The target is an XRE family transcriptional regulator.

Target sequence: MLPKKGKKLHLDEEDVAFAMMIAEALDTDLGRTHQGVKTAMRWTGASERSVKHWFAGSHAPRGRHLVALMRNSNPVLTRILVAAGRRDVLLALEVATLRSRLEAMLALLDQFSIDGAHDPARREA

Starting nanobody, numbered sequentially along its chain: QVQLVESGGGLVQAGGSLRLSCAASGFTVSDNAFGWYRQAPGKQRELVAAIRTSDNTQYADFVKGRFTISRGNAKNTVYLQMNSLSVEDTAVYYCATYILNIGTNSGNAYWGQGTQVTVSS

The predicted pose of the binder on its target:
């Protein structure tokens, strides 16, 4: 089955488009280097051949390998969530990140207030 | 509207060269990744070459340095230069891109109509 021209594709063409999307995400995160390939191998446990095919866009990761990429790579996760129509989840993750940063800042301010009660020169000794 | 139009195919003797073009309209070539694919009769479509938005390129193993993918951003066109062609390269060649639709959470693959490359021995 050949793809339609300039229009939404049949199912096998969507699988090719998915592979292209994942390859773009991997390039964004890791670039096209030996180090990027080895990193993706460590993240997924996949063979070097499989990972090279993902970077080339000739094959898409499947199953547990895709989950492992989503776990380790924000560009992969982001593109999957957008493709799935879940930009709402992306917003929720941004809010959670901001909350974590605020909590860390408040903890730092509390630590800074406690340290400010002591003579800084004493700490140098 | 998004369109991709391939051209530059034809009949060529083994050892010869062809340059395929993929003219894009409705979007900007420089902002998108592209792939060239080929399909011989009775075979599945296979990747030939890809160019990322970073301009990193990748090639199938069977290319063996004979083909080069590139952009002509001024002409909004992607090219595939094919050298040292052999009979095994005979196929319909397609260009493709994947575009996330603005204003929706979905994306679409877009393909050209294909251009026939025939290599005679």
């Amino acid at each position: 089955m050949l793809p339609k021209k300039g229009k939404k594709l049949h199912l096998d063409e969507e699988d090719v488009a998915f592979a292209m999307m994942i390859a773009e995400a991997l390039d964004t995160d890791l670039g096209r280097t030996h180090q990027g390939v080895k990193t993706a191998m460590r993240w997924t446990g996949a063979s070097e051949r499989s990972v090279k095919h993902w970077f080339a866009g000739s094959h898409a990761p499947r199953g547990r390998h895709l989950v492992a990429l989503m776990r380790n790579s924000n560009p992969v996760l982001t593109r999957i969530l957008v493709a799935a129509g879940r930009r709402d989840v992306l917003l929720a993750l941004e809010v959670a990140t901001l909350r974590s940063r605020l909590e860390a800042m408040l903890a730092l301010l509390d630590q800074f207030s406690i340290d400010g009660a002591h003579d800084p020169a004493r700490r140098e000794a | 509207q998004v369109q991709l139009v391939e051209s530059g195919g034809g009949l060529v003797q083994a050892g010869g060269s062809l340059r395929l073009s993929c003219a894009a309209s409705g979007f900007t070539v420089s902002d998108n990744a592209f792939g060239w694919y080929r399909q011989a009769p009775g075979k599945q479509r296979e990747l030939v070459a890809a160019i990322r938005t970073s301009d990193n390129t990748q090639y199938a193993d069977f290319v063996k340095g004979r083909f080069t993918i590139s952009r002509g951003n001024a002409k909004n066109t992607v090219y595939l230069q094919m050298n040292s062609l052999s009979v095994e390269d005979t196929a319909v060649y397609y260009c493709a891109t994947y575009i996330l639709n603005i204003g929706t959470n979905s994306g679409n693959a877009y393909w050209g109509q294909g251009t026939q490359v025939t290599v005679s021995s």

None of these binders was made or assayed, so every structure and outcome is a prediction.

## Round 1: Q58N

Q: Binder Q58, in CDR2, rests against target R32, F55 and A56 and hydrogen-bonds to the backbone of F55. What does shortening it to asparagine do?

A: The variant ranks better than the start and becomes the incumbent. The pose shifts, and N58 keeps only the contact with target A56. Lost contacts do not explain a gain, but the shorter side chain may let the binder settle more comfortably.

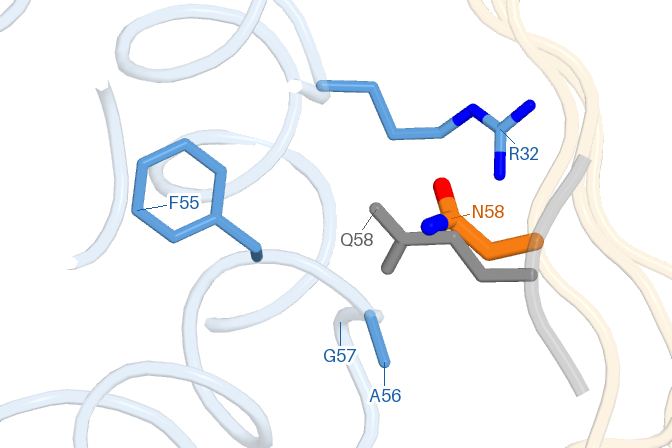
Q58N beside target R32, F55 and A56, with the old side chain gray, the new one orange and target residues blue. The close-ups each come from a single predicted structure, whose polar contacts are dashed; the text follows the consensus of the predictions, so the two can differ.

## Round 2: N101P

Q: Binder N101, in CDR3, only grazes target R87. How does proline fare here?

A: It scores level with the incumbent, which stays. P101 has no lasting target contact. Binder N105 gains a backbone-to-backbone hydrogen bond with target G85, while binder Y98 loses its packing against target A17, and these changes may offset each other.

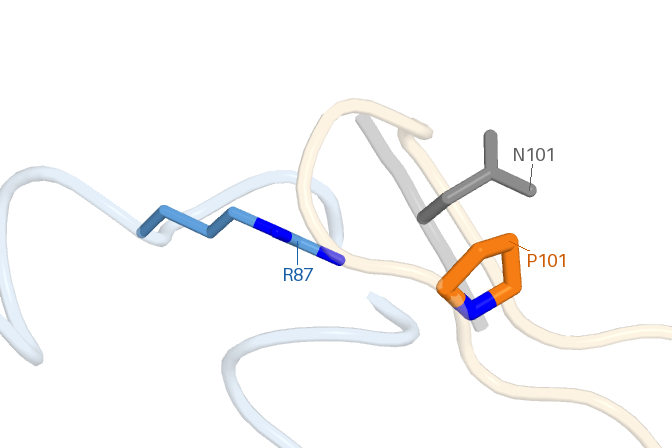
N101P with target R87.

## Round 3: N56S

Q: Binder N56, in CDR2, hydrogen-bonds to target D27 and lies against both D27 and R32. What happens with serine, a smaller polar residue?

A: The design ranks far worse, so N56 stays. No reliable binding pose emerges. Serine can form hydrogen bonds, but it may be too short to reach the target carboxylate and fill the space as the amide does.

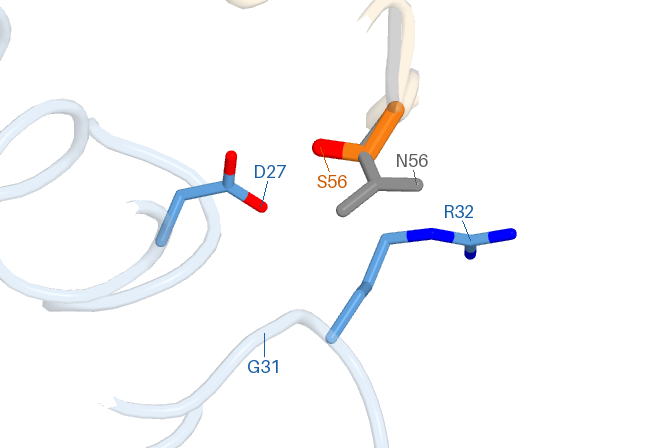
N56S laid onto the earlier design's pose, with target D27, G31 and R32.

## Round 4: G35E+N101Y

Q: Binder G35, in CDR1, brushes target M20, and binder N101 brushes target R87. What follows when both grow larger?

A: The pair scores far below the incumbent and is dropped. The complex cannot be modelled with confidence. Glutamate may force bulk and charge against the nonpolar target M20, although its effect cannot be separated from the tyrosine's.

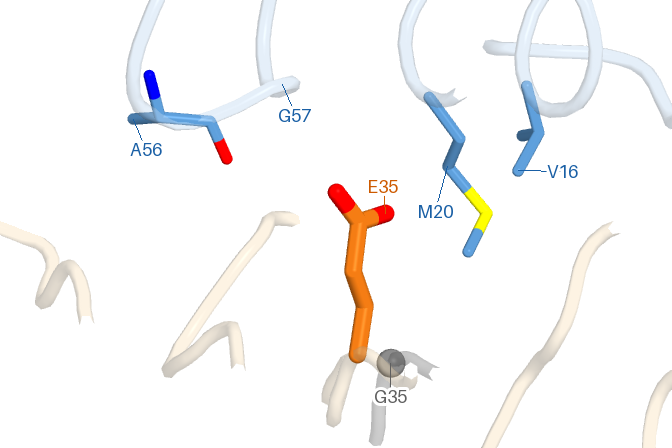
G35E among target V16, M20, A56 and G57.

## Round 5: S54I+Y98V

Q: Binder S54, in CDR2, hydrogen-bonds to target D27, while binder Y98, in CDR3, covers target A17, M20 and M21. How do two branched, nonpolar replacements compare?

A: This variant is predicted to bind far more weakly and is set aside. Its placement on the target is uncertain. Isoleucine lacks serine's hydroxyl, and valine offers the target helix much less surface than tyrosine, so either or both could be responsible.

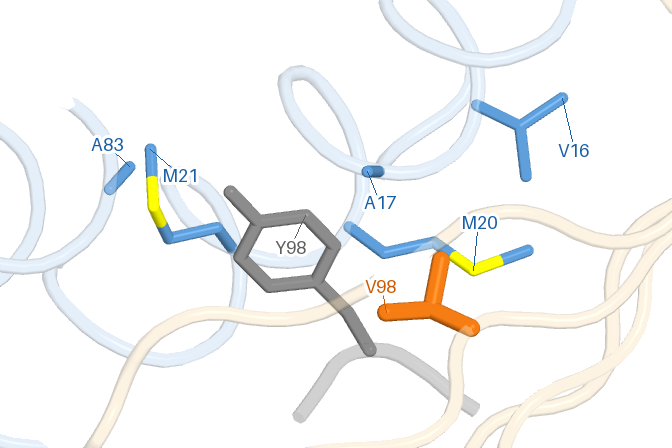
Y98V with target A17, M20, M21 and A83.

## Round 6: S54A+T57S

Q: In CDR2, binder S54 hydrogen-bonds to target D27, and the backbone of binder T57 bonds to target R32. What is the effect of trimming both side chains?

A: By the score the result is far inferior, and neither replacement is kept. There is no dependable pose to inspect. Alanine cannot make the side-chain bond to target D27, whereas serine could preserve a backbone bond, so S54A is the likelier cause, though it is not tested alone.

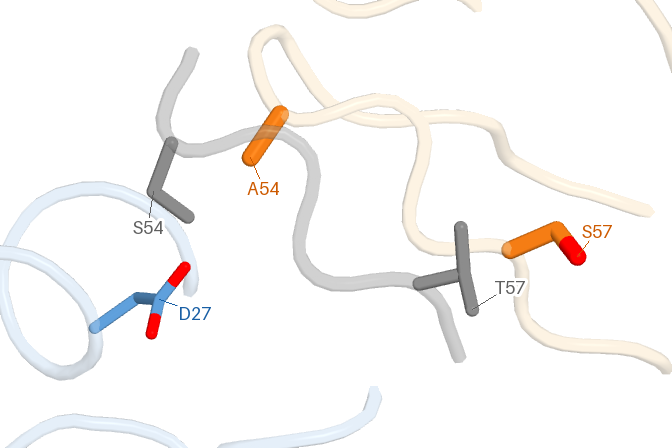
S54A+T57S with target D27.

## Round 7: R52A

Q: Binder R52, in CDR2, lies along target A23, E24 and D27 and hydrogen-bonds to the backbone of target F55 and A56. Where does alanine rank?

A: It ranks far worse, and R52 remains. The variant finds no convincing position on the target. Arginine probably matters because it spans a helix and a loop, bringing positive charge near acidic residues while donating hydrogen bonds. A methyl group does none of this.

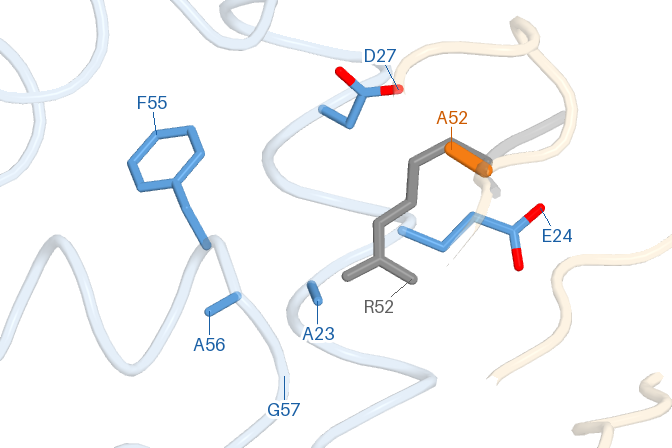
R52A with target A23, E24, D27, F55 and A56.

## Round 8: N108K

Q: Binder N108, in CDR3, makes no sustained contact with the target. What does lysine change?

A: The design scores above the incumbent and takes its place, now carrying Q58N+N108K. K108 has no sustained contact either, so the contacts leave this gain unexplained.

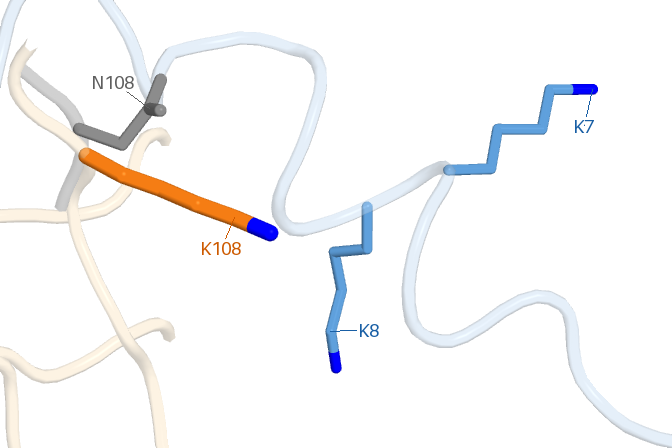
N108K with target K7 and K8.

## Round 9: F34V

Q: Binder F34, in CDR1, has no regular partner on the target. How does the smaller valine do?

A: The ranking is about the same, and the incumbent keeps F34. V34 also stays out of steady contact. Binder N105 gains hydrogen bonds to the backbone of target G85 and R87, while binder T53 loses its backbone bond to target E24, perhaps an even trade.

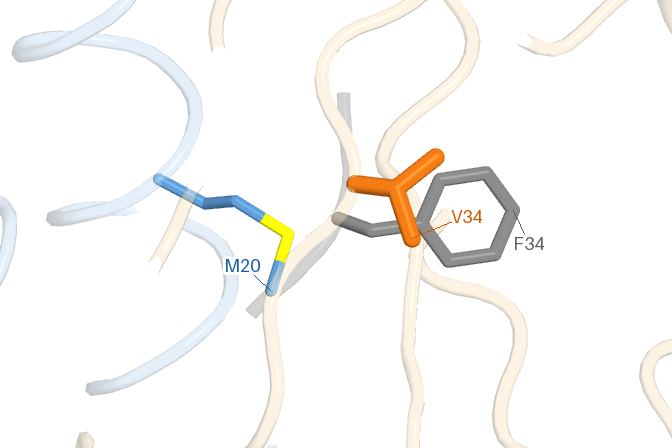
F34V with target M20.

## Round 10: A33V

Q: Binder A33, in CDR1, lightly touches target M20 and E24. What comes of enlarging it to valine?

A: Predicted binding is far weaker, so alanine stays. No trustworthy pose is found. The space here may be too tight for a branched side chain, which could push the binder off the target helix.

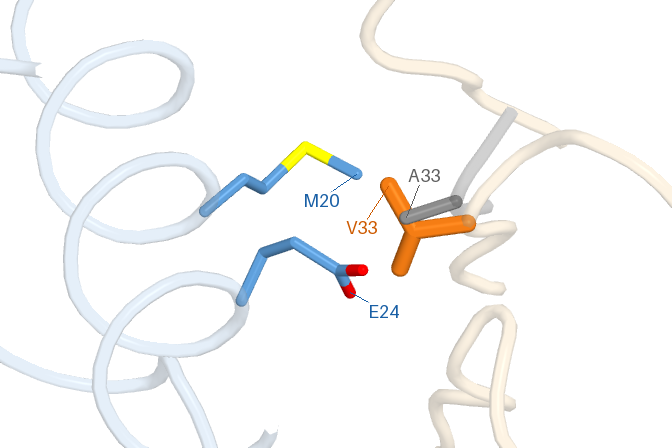
A33V beside target M20 and E24.

## Round 11: N56S

Q: With K108 now in the binder, its N56 still hydrogen-bonds to target D27 and leans on target R32. How does serine fare in this background?

A: Once more it scores far below the incumbent and is discarded. The pose is again unresolved. The repeat supports the inference that this site needs the reach or the amide of asparagine.

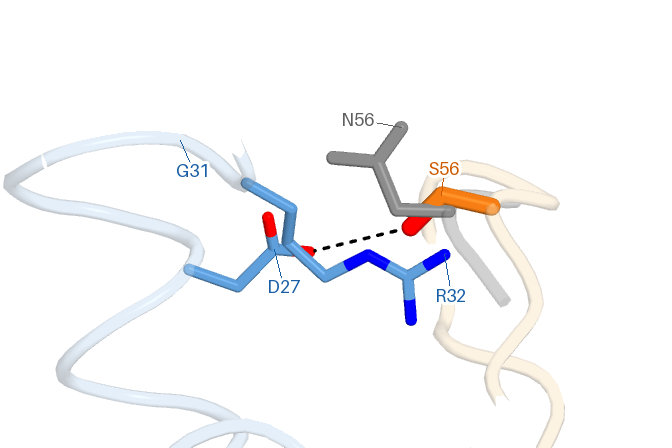
N56S with target D27, G31 and R32.

## Round 12: N58V

Q: Binder N58 sits against target A56. What happens with valine, similar in size but nonpolar?

A: The two rank about equally, and N58 is retained. V58 meets the same target alanine, and binder N105 gains hydrogen bonds to the backbone of target G85 and R87. The amide at binder position 58 appears dispensable.

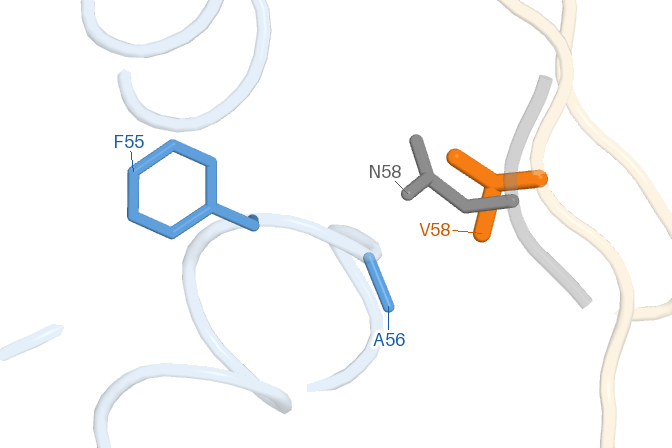
N58V beside target F55 and A56.

## Round 13: N58L

Q: Binder N58, still touching target A56, now becomes leucine. How does that compare?

A: Leucine is far inferior by the score and is not adopted. The variant cannot be placed reliably. Since asparagine and valine fare alike and both longer residues fare worse, a compact side chain seems preferred. Leucine's forked end may be harder to accommodate than flexible glutamine.

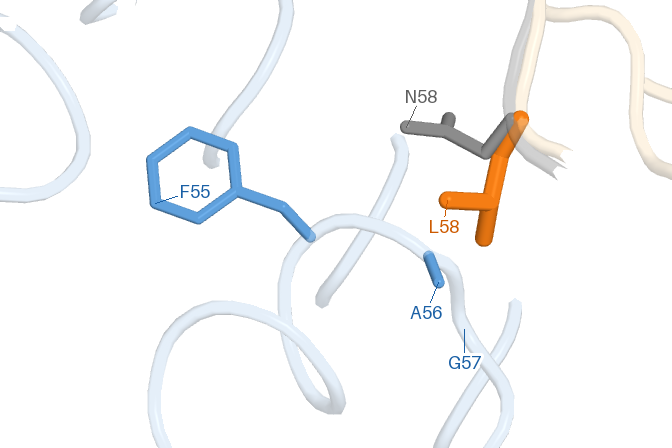
N58L laid onto the earlier design's pose, with target F55, A56 and G57.

## Round 14: N105G+G107L

Q: In CDR3, binder N105 skims target V82, G85 and R87, and binder G107 has no steady contact. What results from removing one side chain and adding another?

A: The variant is predicted to bind far more tightly and becomes the incumbent. L107 nestles against target A17, F18 and M21, while G105 just grazes target V82 and A83. Binder Y98 gains packing against target E24, and binder L100 against target A83. Leucine plausibly buries a hydrophobic patch while glycine lets the loop adjust, but neither replacement can be credited alone.

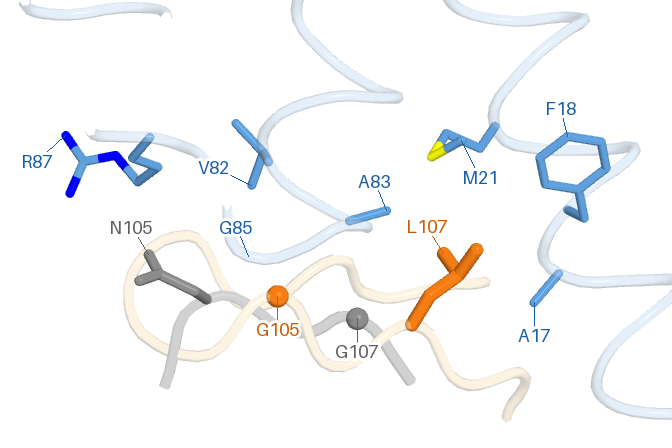
N105G+G107L with target A17, F18, M21, V82, A83, G85 and R87.

## Round 15: G105W

Q: Binder G105 makes only glancing contact with target V82 and A83. What does tryptophan do there?

A: It ranks far worse, so glycine stays. W105 presses against target V82, G85, R87 and L90, but binder I102 loses its contact with R87. The large ring may displace its neighbour or restrict a loop shape that glycine allows, outweighing the added contacts.

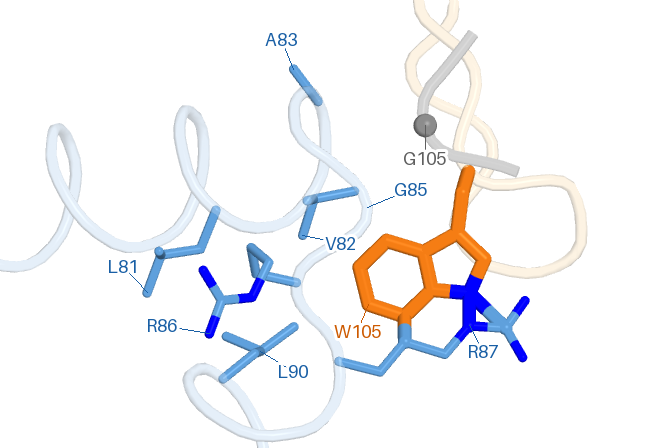
G105W among target V82, G85, R87 and L90.

## Round 16: Y98Q

Q: Binder Y98 now lies across target A17, M20, M21 and E24. How does glutamine compare?

A: It scores below the incumbent, which keeps Y98. Q98 still reaches target A17, M20 and M21 but no longer E24. A flexible, polar side chain probably covers this largely nonpolar surface less well than an aromatic ring.

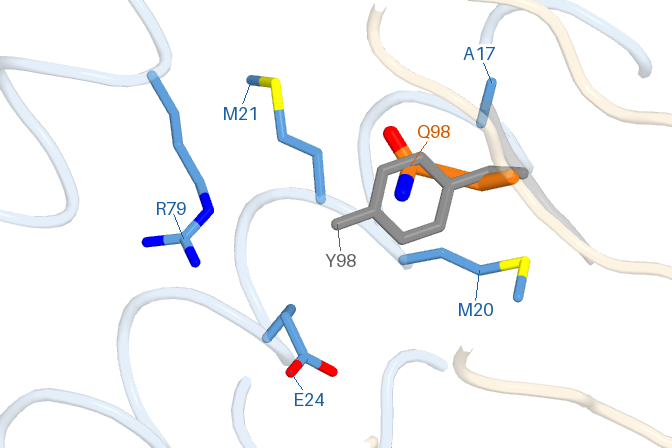
Y98Q with target A17, M20, M21 and E24.

## Round 17: T53V+Y98L

Q: Binder T53, in CDR2, touches target E24 and hydrogen-bonds to it through both backbone and side chain. Binder Y98 contacts target A17, M20, M21 and E24. What happens when both become aliphatic?

A: The pair ranks far worse, and the incumbent stands. No credible pose results. Valine lacks the hydroxyl that bonds to target E24, and leucine lacks tyrosine's reach and flat face. Either loss could contribute.

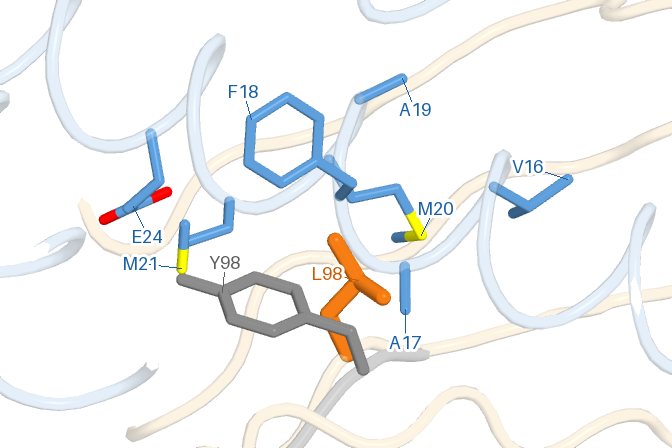
Y98L laid onto the earlier design's pose, with target A17, M20, M21 and E24.

## The overall best design

The best design comes from round 14 and carries Q58N+N105G+G107L+N108K. It ranks far better than the start, and its interface is predicted with confidence.

Final sequence: QVQLVESGGGLVQAGGSLRLSCAASGFTVSDNAFGWYRQAPGKQRELVAAIRTSDNTNYADFVKGRFTISRGNAKNTVYLQMNSLSVEDTAVYYCATYILNIGTGSLKAYWGQGTQVTVSS

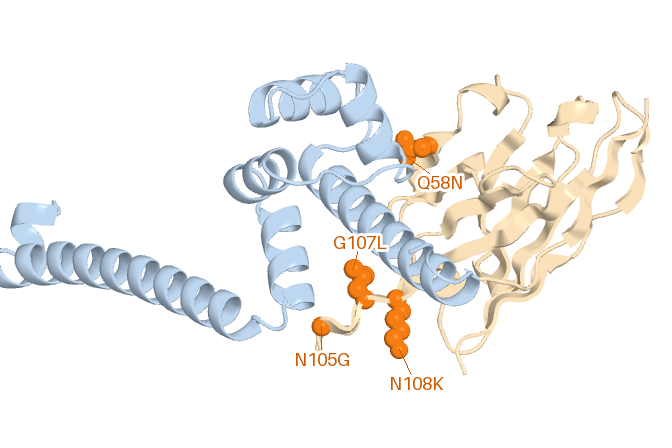
The whole final complex, with the target pale blue, the binder pale orange and side chains that differ from the start as orange spheres.

## What this target wants from a binder

The predictions favor a polar CDR2 facing the target's acidic E24 and D27. Binder R52 bridges that helix and the backbone of target A56, binder T53 bonds to E24, and binder S54 and N56 bond to D27. Single replacements support arginine at 52 and asparagine at 56, while the case for the two hydroxyls rests on paired changes. Binder position 58 does best with a compact residue, asparagine or valine.

In CDR3, they favor aromatic Y98 and aliphatic L107 over the patch formed by target A17, F18, M20 and M21, with glycine at binder position 105 accompanying the leucine. Binder L100 and I102 extend the contact toward target V82 and R87. In the framework, binder L47 meets target A56 and S58, and binder W111 meets target E13 and V16. Lysine at binder position 108 is preferred to asparagine for no evident structural reason.

The predictions argue against shortening binder R52 or N56, removing the hydroxyls at 53 and 54, or giving up the ring at 98. They also disfavor added bulk in the form of valine at 33, leucine at 58, tryptophan at 105 and possibly glutamate at 35.